# Mutating an antibody Fv against a DUF6538 domain-containing protein

Target sequence, from Pseudomonadota: MAQPIKRGGIYWFRKRVPDDLQTVLSKREEKFSLKTRDPAEARILFARAAAEIEERWSNLRRGQMSLTHKQA

Starting Fv: VH: QVQLVQSGAEVKKPGASVKVSCRASGYTFTDHYISWVRQAPGQGLEWMGWIYPGDGDTDYSQKLQGRVTMTTDTSTNTVYMELRTLQSDDTAVYYCARLDEADRSGSDYNREVVWGQGTTVTVSS VL: DVVMTQSPLSLPVTLGQPASISCRSSQSNKLYDLFADDNWFQQGPGQSPRRLIYKASNRDSGVPDRFSGSGSGTDFTLKISRVEAEDVGVYYCMQDVLTPYTFGGGTKVEIK

Folding the sequences together gives this model.
Amino acid sequence: MAQPIKRGGIYWFRKRVPDDLQTVLSKREEKFSLKTRDPAEARILFARAAAEIEERWSNLRRGQMSLTHKQA
Amino acid sequence: QVQLVQSGAEVKKPGASVKVSCRASGYTFTDHYISWVRQAPGQGLEWMGWIYPGDGDTDYSQKLQGRVTMTTDTSTNTVYMELRTLQSDDTAVYYCARLDEADRSGSDYNREVVWGQGTTVTVSS
Amino acid sequence: DVVMTQSPLSLPVTLGQPASISCRSSQSNKLYDLFADDNWFQQGPGQSPRRLIYKASNRDSGVPDRFSGSGSGTDFTLKISRVEAEDVGVYYCMQDVLTPYTFGGGTKVEIK
């Protein structure tokens, strides 16, 4: 289960980008500060950010499948 | 007192490399990202990337990916920024900066923002 | 990349009068909005930048109370209630939510 990572007293979101999306996103990892020292707040913000990122990745995959379908 | 002291001005020809140093003092070096920001003459500020000295983790702006390398020496509390394959539009003042974020709760633990004095790099043929 | 758009680009002001600078971010998606924030920096002639405001409205240590910040989401404002001669310089907004961190184009404040 992914958890916030603490750096210098502040919690961070870090999550590996799946191989199929790394080229589209031009990055290997989603990484940003959750801007909090509170572990409980960090866990909540992590879960919210993760949900938004999964939705973005799902939408990108639907766009890729749509393009492949048209080409076929 | 938190201080960032940078190396001196450099004059380079196109195609060369430059390596700028930034020596930190007054805080726990391994606990904070160090960013590099440059400013071309008469222009605004451009974030180049950062390094976390605690583990050497880096992120670079996509514009500079492949040309920039940031490293640290924890024995001297020093960050290095190397920019390769210099062109005339790389002429700028290069700053290192500790850009801490405030806690959302309002606590300002380690909140001091500090900029180095800047290093002028001139790239001319 | 998040684009930060400042206005005006040039701001001549009379000593003792108020000044206002606006900044707008190009992002308004749900992820950015969770952490949307704004910082303001002041750069005097020949000097390194200095942070004035963080988290949209909090003054940094040692910043006079004539400086105030406001805004949320994508729209942010820096105000100087009574401009003093020492306030001359270029002001930048900055987002520190998503890398690459990005600055506004700057607003040059001058005494007219």

The site combined a largely basic surface of strands and loops (Arg7, Trp12, Arg14, Lys31, Phe32, Lys35, Arg37) with a helical face (Leu45, Arg48, Ala49, Glu52, Ile53). Binder residues are labelled HC or LC, for heavy or light chain, and numbered sequentially along each chain. Unlabelled residues are the target's.

All structures and binding outcomes here were computed, and none was measured. Each variant was built on and compared with the working design, the best one up to that point.

## HC p.Tyr33Arg/p.Asp55Ile/p.Arg104Tyr

HC Tyr33 lay against Arg7 and Trp12, HC Asp55 paired with Arg7, and HC Arg104 engaged Lys35 and Glu41. In the prediction, these mutations seemed to hurt binding.

HC Arg33 kept only Trp12, HC Ile55 rested on Arg7, and HC Tyr104 grazed Lys35. Lost salt bridges, including those to nearby Lys31, probably contributed.

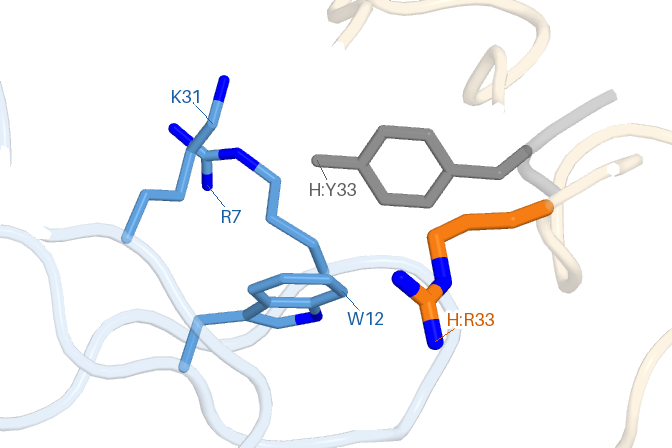
HC p.Tyr33Arg with Arg7, Trp12 and Lys31 (old side chain gray, new orange, target residues blue). These views use one predicted model apiece and draw its polar contacts as dashes; the text goes by what most predictions agree on, which may be fewer bonds.

## HC p.Tyr52Gln/p.Asp55Tyr/p.Tyr109Gln

HC Tyr52 contacted Arg7 and Gly8, HC Asp55 paired with Arg7, and HC Tyr109 leaned on Arg37. With these mutations, predicted affinity fell sharply.

No reliable pose emerged, so any explanation is tentative, but both an aromatic and an acidic partner of Arg7 had been removed.

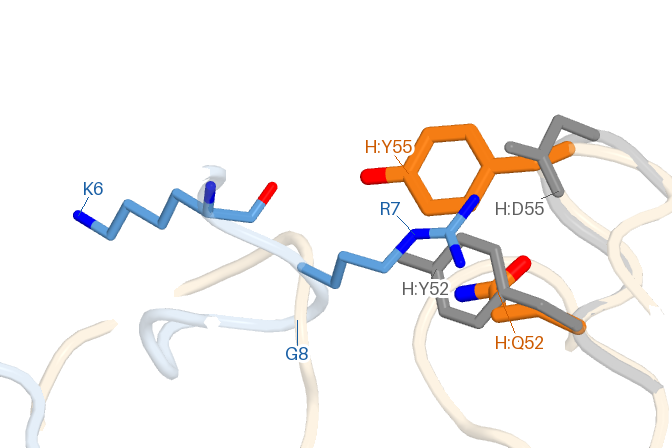
HC p.Tyr52Gln/p.Asp55Tyr laid onto the earlier pose, with Lys6, Arg7 and Gly8.

## HC p.Asp57Glu/p.Asp103Glu and LC p.Leu34Glu

HC Asp57 bridged Arg7, Arg14 and Lys31, HC Asp103 paired with Arg37, and LC Leu34 packed against Arg48 and Ala49. Modelled binding was severely impaired.

The complex could not be placed with confidence. Longer acids may have misfit, or a charge may have been unwelcome in the leucine's place.

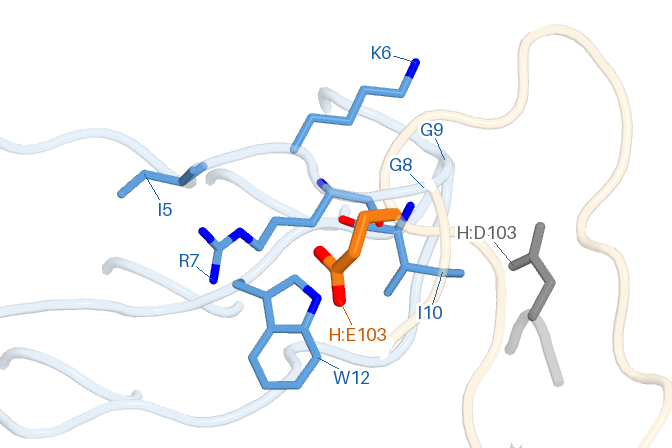
HC p.Asp103Glu laid onto the earlier pose, with target residues including Arg7, Ile10 and Trp12.

## HC p.Asp103Gln/p.Asn110Leu

HC Asp103 formed a salt bridge with Arg37, while HC Asn110 only brushed Gly8 and Arg37. The pair seemed not to matter for predicted binding and was not kept.

HC Gln103 grazed Lys35 and Arg37, and HC Leu110 made no lasting contact. That salt bridge looked dispensable here.

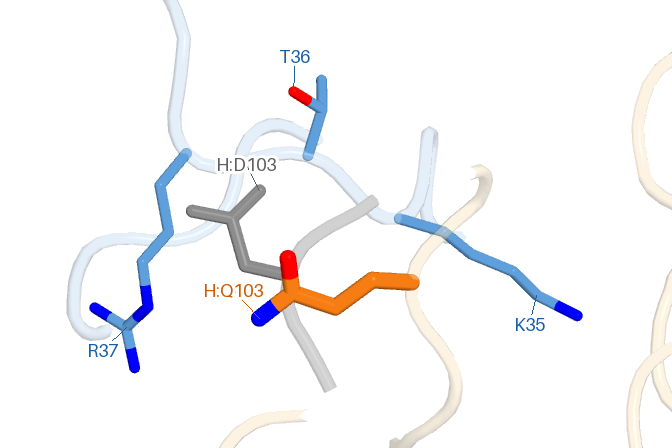
HC p.Asp103Gln with Lys35, Thr36 and Arg37.

## HC p.Tyr33Ile/p.Asp103Gln

HC Tyr33 hydrogen-bonded to Arg7 and touched Trp12, and HC Asp103 paired with Arg37. Computed affinity climbed, and this became the working design.

The pose shifted. HC Ile33 settled on Gly8, HC Gln103 made a backbone hydrogen bond with Lys35, and HC Trp50 replaced HC Tyr52 against Arg7, which also lost its bridge to HC Asp55. The smaller isoleucine may have allowed this rearrangement, though it was never tested alone.

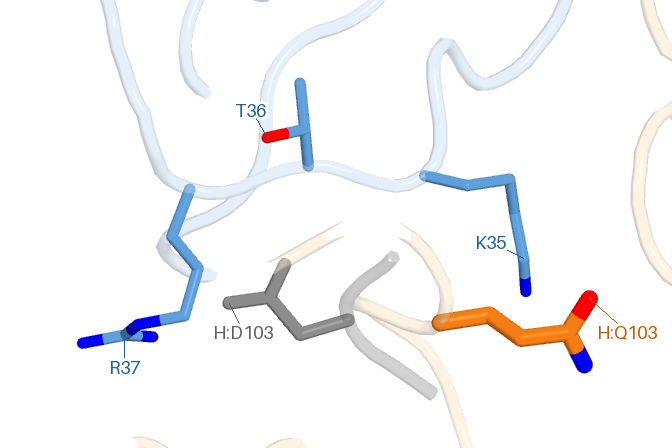
HC p.Asp103Gln with Lys35, Thr36 and Arg37.

## HC p.Tyr52Arg/p.Asp59Gly and LC p.Leu34Gln

HC Tyr52 now covered Gly8 and Gly9, HC Asp59 paired with Lys31, and LC Leu34 had no stable partner. Predicted binding was badly impaired.

There was no trustworthy pose to inspect. Adding a cation and removing an acid plausibly suited this basic surface poorly.

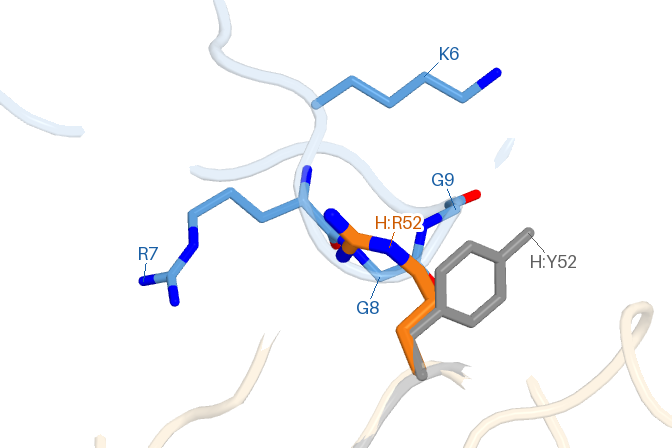
HC p.Tyr52Arg laid onto the earlier pose, with Lys6, Arg7, Gly8 and Gly9.

## LC p.Asp96Trp/p.Thr99Trp

LC Asp96 paired with Lys35, and LC Thr99 touched Trp12. In the model, the tryptophans seemed to hurt binding.

LC Trp96 packed against Lys35 and LC Trp99 against Trp12 and Lys31, but the LC lost contacts with Phe32 and Ile53. The large rings may have displaced their neighbours.

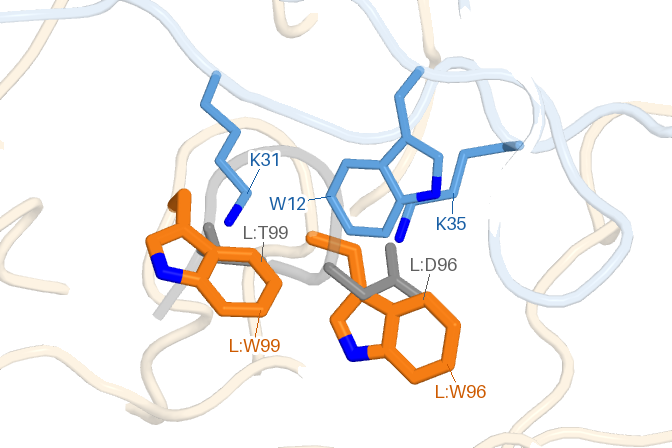
LC p.Asp96Trp/p.Thr99Trp with Trp12, Lys31 and Lys35, the old binder laid onto the new pose.

## HC p.Ile33Asp/p.Gln103Asp and LC p.Tyr32Asp

HC Ile33 sat on Gly8, HC Gln103 held Lys35, and LC Tyr32 contacted Glu30 and Phe32. Expected affinity dropped steeply.

HC Asp33 and LC Asp32 largely disengaged, and HC Asp103 landed near Glu41. Lost packing and local repulsion probably outweighed any general attraction to a basic target.

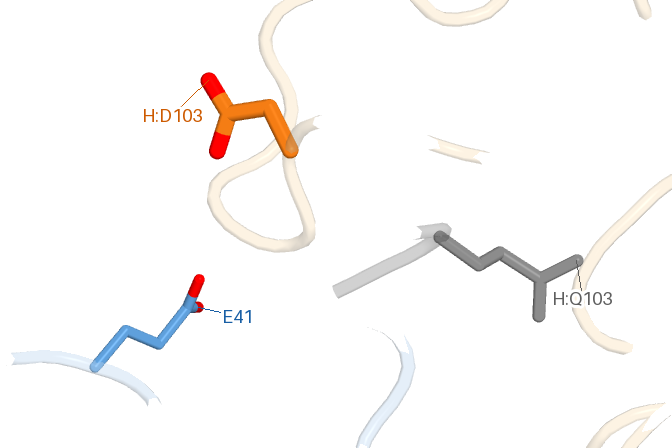
HC p.Gln103Asp with Glu41, the old binder laid onto the new pose.

## HC p.Ala102Gly/p.Gln103Asp/p.Arg111Tyr

HC Ala102 touched Arg37, HC Gln103 held Lys35, and HC Arg111 had no regular contact. Predicted binding was improved, and all three mutations were carried forward.

The pose moved again, bringing HC Ile33 onto Trp12. HC Asp103 packed against Ile10 and formed a salt bridge and a hydrogen bond with Arg37, while HC Gly102 and HC Tyr111 made only glancing contacts. Glycine's flexibility or the removal of a positive charge may have let the aspartate find a better position than in the previous variant.

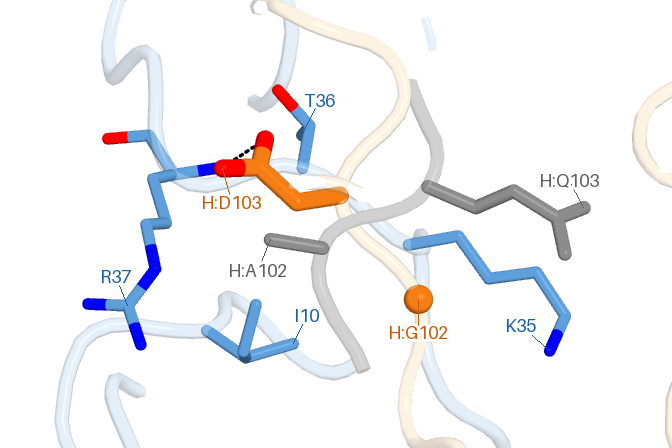
HC p.Ala102Gly/p.Gln103Asp with Ile10, Lys35, Thr36 and Arg37.

## HC p.Asp100Glu/p.Asp103Asn

HC Asp100 had no consistent partner, whereas HC Asp103 gripped Ile10 and Arg37. These mutations seemed to hurt computed binding greatly.

HC Asn103 merely skimmed the Lys35 to Arg37 loop, and HC Glu100 stayed off the target. The charge may have mattered more in this pose, or the glutamate may have distorted CDR-H3.

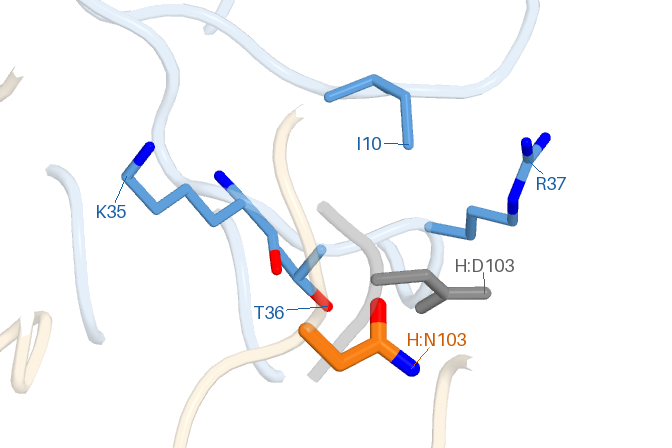
HC p.Asp103Asn with Ile10, Lys35, Thr36 and Arg37.

## HC p.Gly102Val/p.Asp103Ser/p.Tyr111Arg

HC Gly102 and HC Tyr111 lightly flanked the contact between HC Asp103 and Arg37. Modelled affinity plunged.

HC Ser103 bonded to the Lys35 backbone, HC Val102 grazed Lys35, and HC Arg111 pulled clear. HC Ile33 slid back from Trp12 to Gly8, suggesting that these three positions together had supported the newer pose.

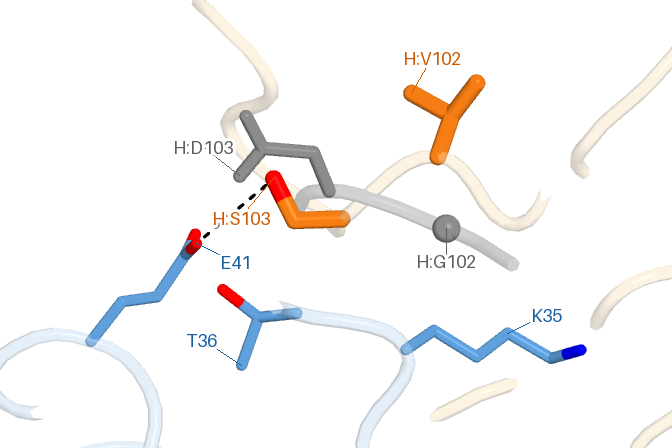
HC p.Gly102Val/p.Asp103Ser with Lys35, Thr36 and Glu41, the old binder laid onto the new pose.

## HC p.Asp31Tyr/p.Tyr109Thr and LC p.Asp96Phe

HC Asp31 touched Gly8, HC Tyr109 no longer had a steady partner, and LC Asp96 paired with Lys35. Predicted binding was impaired.

HC Tyr31 still met Gly8, HC Thr109 stayed clear, and LC Phe96 kept only a backbone hydrogen bond to Lys35. Trading acids for rings may have been costly beside so many basic residues.

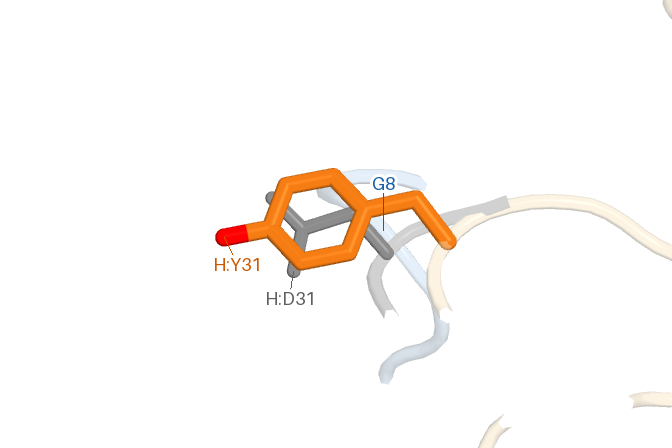
HC p.Asp31Tyr with Gly8.

## HC p.Leu99Phe/p.Glu112Lys and LC p.Pro100Ile

None of these residues made steady contact with the target. The mutations seemed to help predicted binding and joined the working design.

The replacements also stayed off the target. HC Asp108 took over the Arg37 salt bridge from HC Asp103, LC Leu31 reached Glu52, and LC Phe35 gained a backbone hydrogen bond to Lys35. The effect was presumably indirect, perhaps through loop shape.

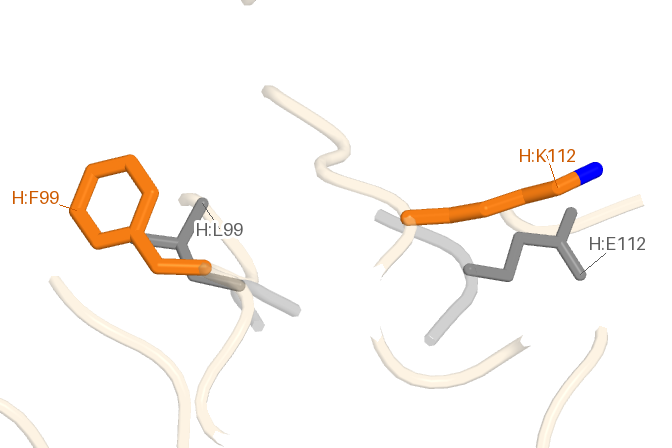
HC p.Leu99Phe/p.Glu112Lys, with no target residue close enough to draw.

## HC p.Tyr52Phe and LC p.Asp37Ser/p.Asp96Ser

HC Tyr52 lay against Arg7, LC Asp37 brushed Lys35, and LC Asp96 paired with Lys35. Computed affinity was preserved, and the working design stayed unchanged.

HC Phe52 still packed against Arg7, while both serines only grazed Lys35. The tyrosine hydroxyl and this salt bridge both appeared expendable.

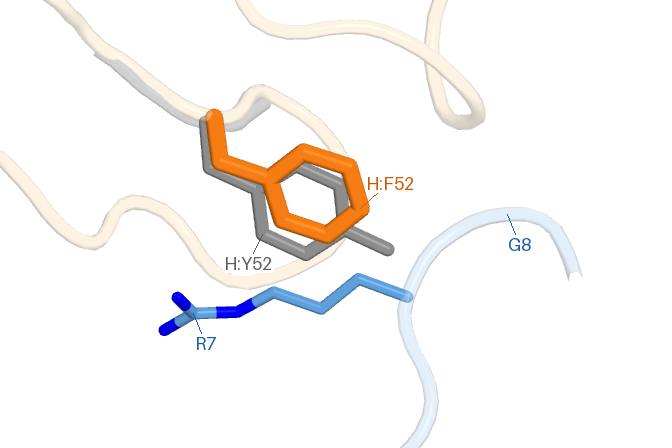
HC p.Tyr52Phe with Arg7 and Gly8.

## HC p.Tyr52Asn/p.Glu101Pro/p.Asp103Leu

HC Tyr52 and HC Asp103 rested on Arg7 and Arg37 respectively, and HC Glu101 brushed Lys35. Modelled binding was weakened.

HC Pro101 and HC Leu103 packed against Lys35, the leucine also against Arg37. However, HC Asn52 hardly reached Arg7, and HC Arg104 approached Arg48. Losing the ring and bringing like charges together may both have contributed.

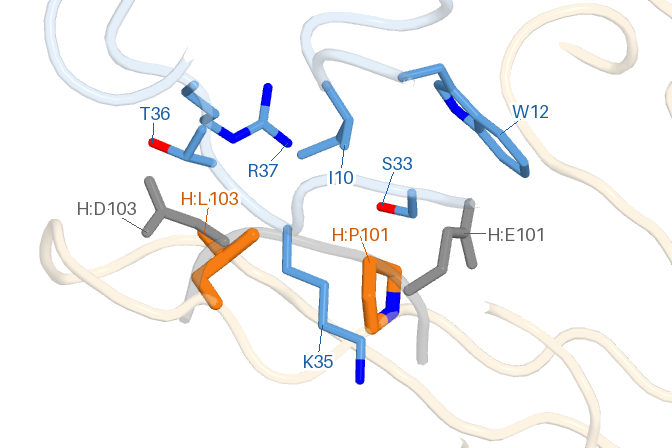
HC p.Glu101Pro/p.Asp103Leu with target residues including Ile10, Lys35 and Arg37.

## LC p.Leu31Glu/p.Asp96Trp

LC Leu31 nestled against Ala49, Glu52 and Ile53, and LC Asp96 paired with Lys35. The pair seemed to do heavy damage to predicted binding.

LC Glu31 retained only a faint contact with Glu52, and LC Trp96 pressed on Ser33 and Lys35. An acid probably suited that partly hydrophobic, partly acidic patch poorly, and the tryptophan may have added crowding.

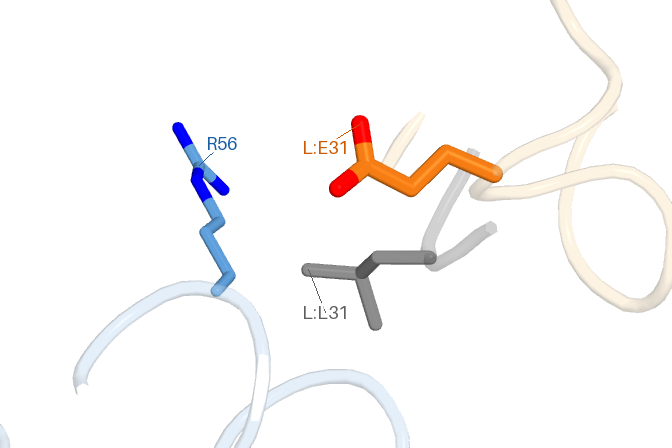
LC p.Leu31Glu with Arg56, the old binder laid onto the new pose.

## HC p.Asp55Arg/p.Asp59Glu and LC p.Leu34Tyr

HC Asp55 paired with Arg7, HC Asp59 touched Lys31, and LC Leu34 touched Arg48. Expected affinity fell a long way.

HC Arg55 faced Arg7 and Arg14, making repulsion a likely cause. HC Glu59 gained a salt bridge to Lys31 as HC Asp57 lost its own, and LC Tyr34 moved onto Leu45.

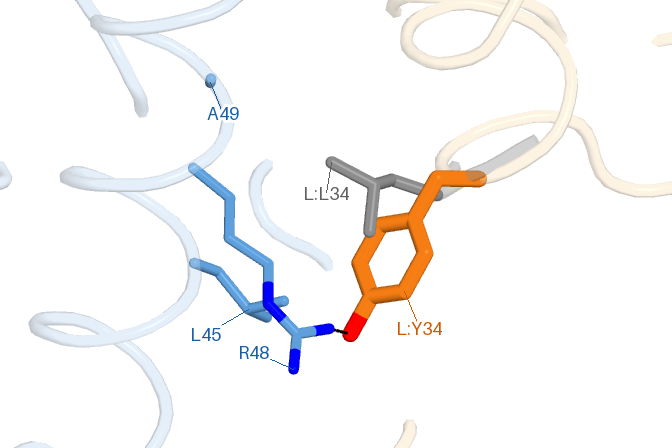
LC p.Leu34Tyr with Leu45, Arg48 and Ala49.

## LC p.Leu34Phe/p.Phe35Pro/p.Asp96Gln

LC Leu34 touched Arg48, LC Phe35 filled a patch formed by the target's Phe32, Leu34, Leu45 and Ala49, and LC Asp96 paired with Lys35. Predicted binding was greatly impaired.

LC Pro35 disengaged and LC Gln96 hydrogen-bonded to Lys35. LC Phe34 took over the hydrophobic patch, but LC Leu31 came away from Ala49 and Ile53. The rearranged loop apparently could not match the original fit.

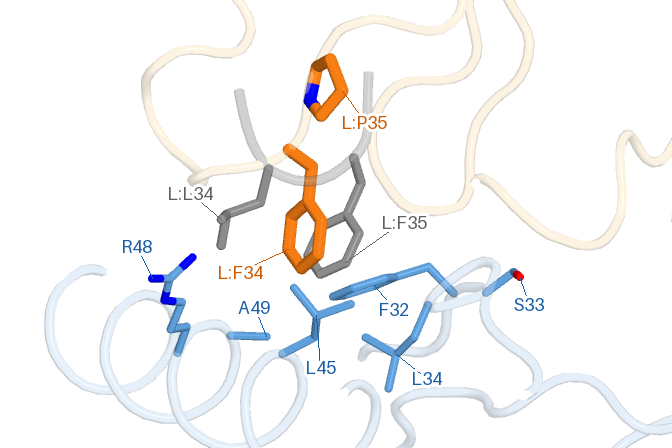
LC p.Leu34Phe/p.Phe35Pro with the target's Phe32, Ser33, Leu34, Leu45, Arg48 and Ala49.

## The best design and what the predictions favored

The best design carried HC p.Tyr33Ile/p.Leu99Phe/p.Ala102Gly/p.Arg111Tyr/p.Glu112Lys and LC p.Pro100Ile. It had a confidently modelled interface and was predicted to bind far better than the starting Fv.

Final Fv: VH: QVQLVQSGAEVKKPGASVKVSCRASGYTFTDHIISWVRQAPGQGLEWMGWIYPGDGDTDYSQKLQGRVTMTTDTSTNTVYMELRTLQSDDTAVYYCARFDEGDRSGSDYNYKVVWGQGTTVTVSS VL: DVVMTQSPLSLPVTLGQPASISCRSSQSNKLYDLFADDNWFQQGPGQSPRRLIYKASNRDSGVPDRFSGSGSGTDFTLKISRVEAEDVGVYYCMQDVLTIYTFGGGTKVEIK

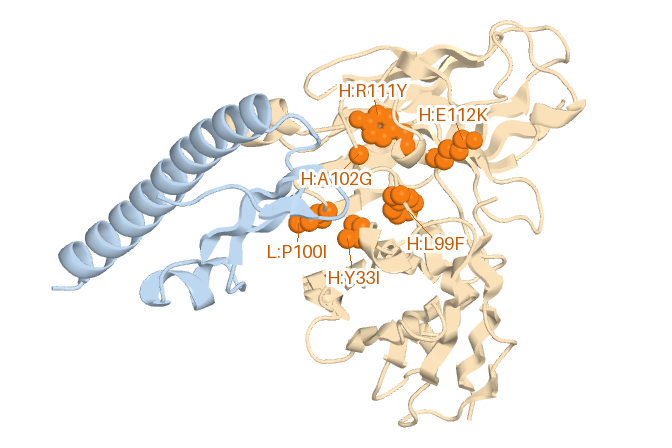
The final complex, with the target pale blue, the binder pale orange and side chains that differ from the start as orange spheres.

Because mutations came in groups, preferences at single positions remain inferences. On the basic strands, the predictions favored aspartates at HC 55 and 57 facing Arg7, Arg14 and Lys31, an aromatic ring at HC 52 against Arg7, and HC Ile33 and HC Trp50 against Trp12. Near Arg37 they favored HC Gly102, HC Asp103 and HC Tyr111 together, with HC Asp108 supplying the final salt bridge. Lys35 was held by the backbones of HC Arg104 and LC Phe35, and LC 96 accepted a small side chain, either aspartate or serine.

On the helical face, the predictions favored hydrophobic packing by LC Leu31, LC Leu34 and LC Phe35. They argued against arginine at HC 33, 52 or 55, large rings at LC 96, proline at LC 35, and acids in place of hydrophobic contacts.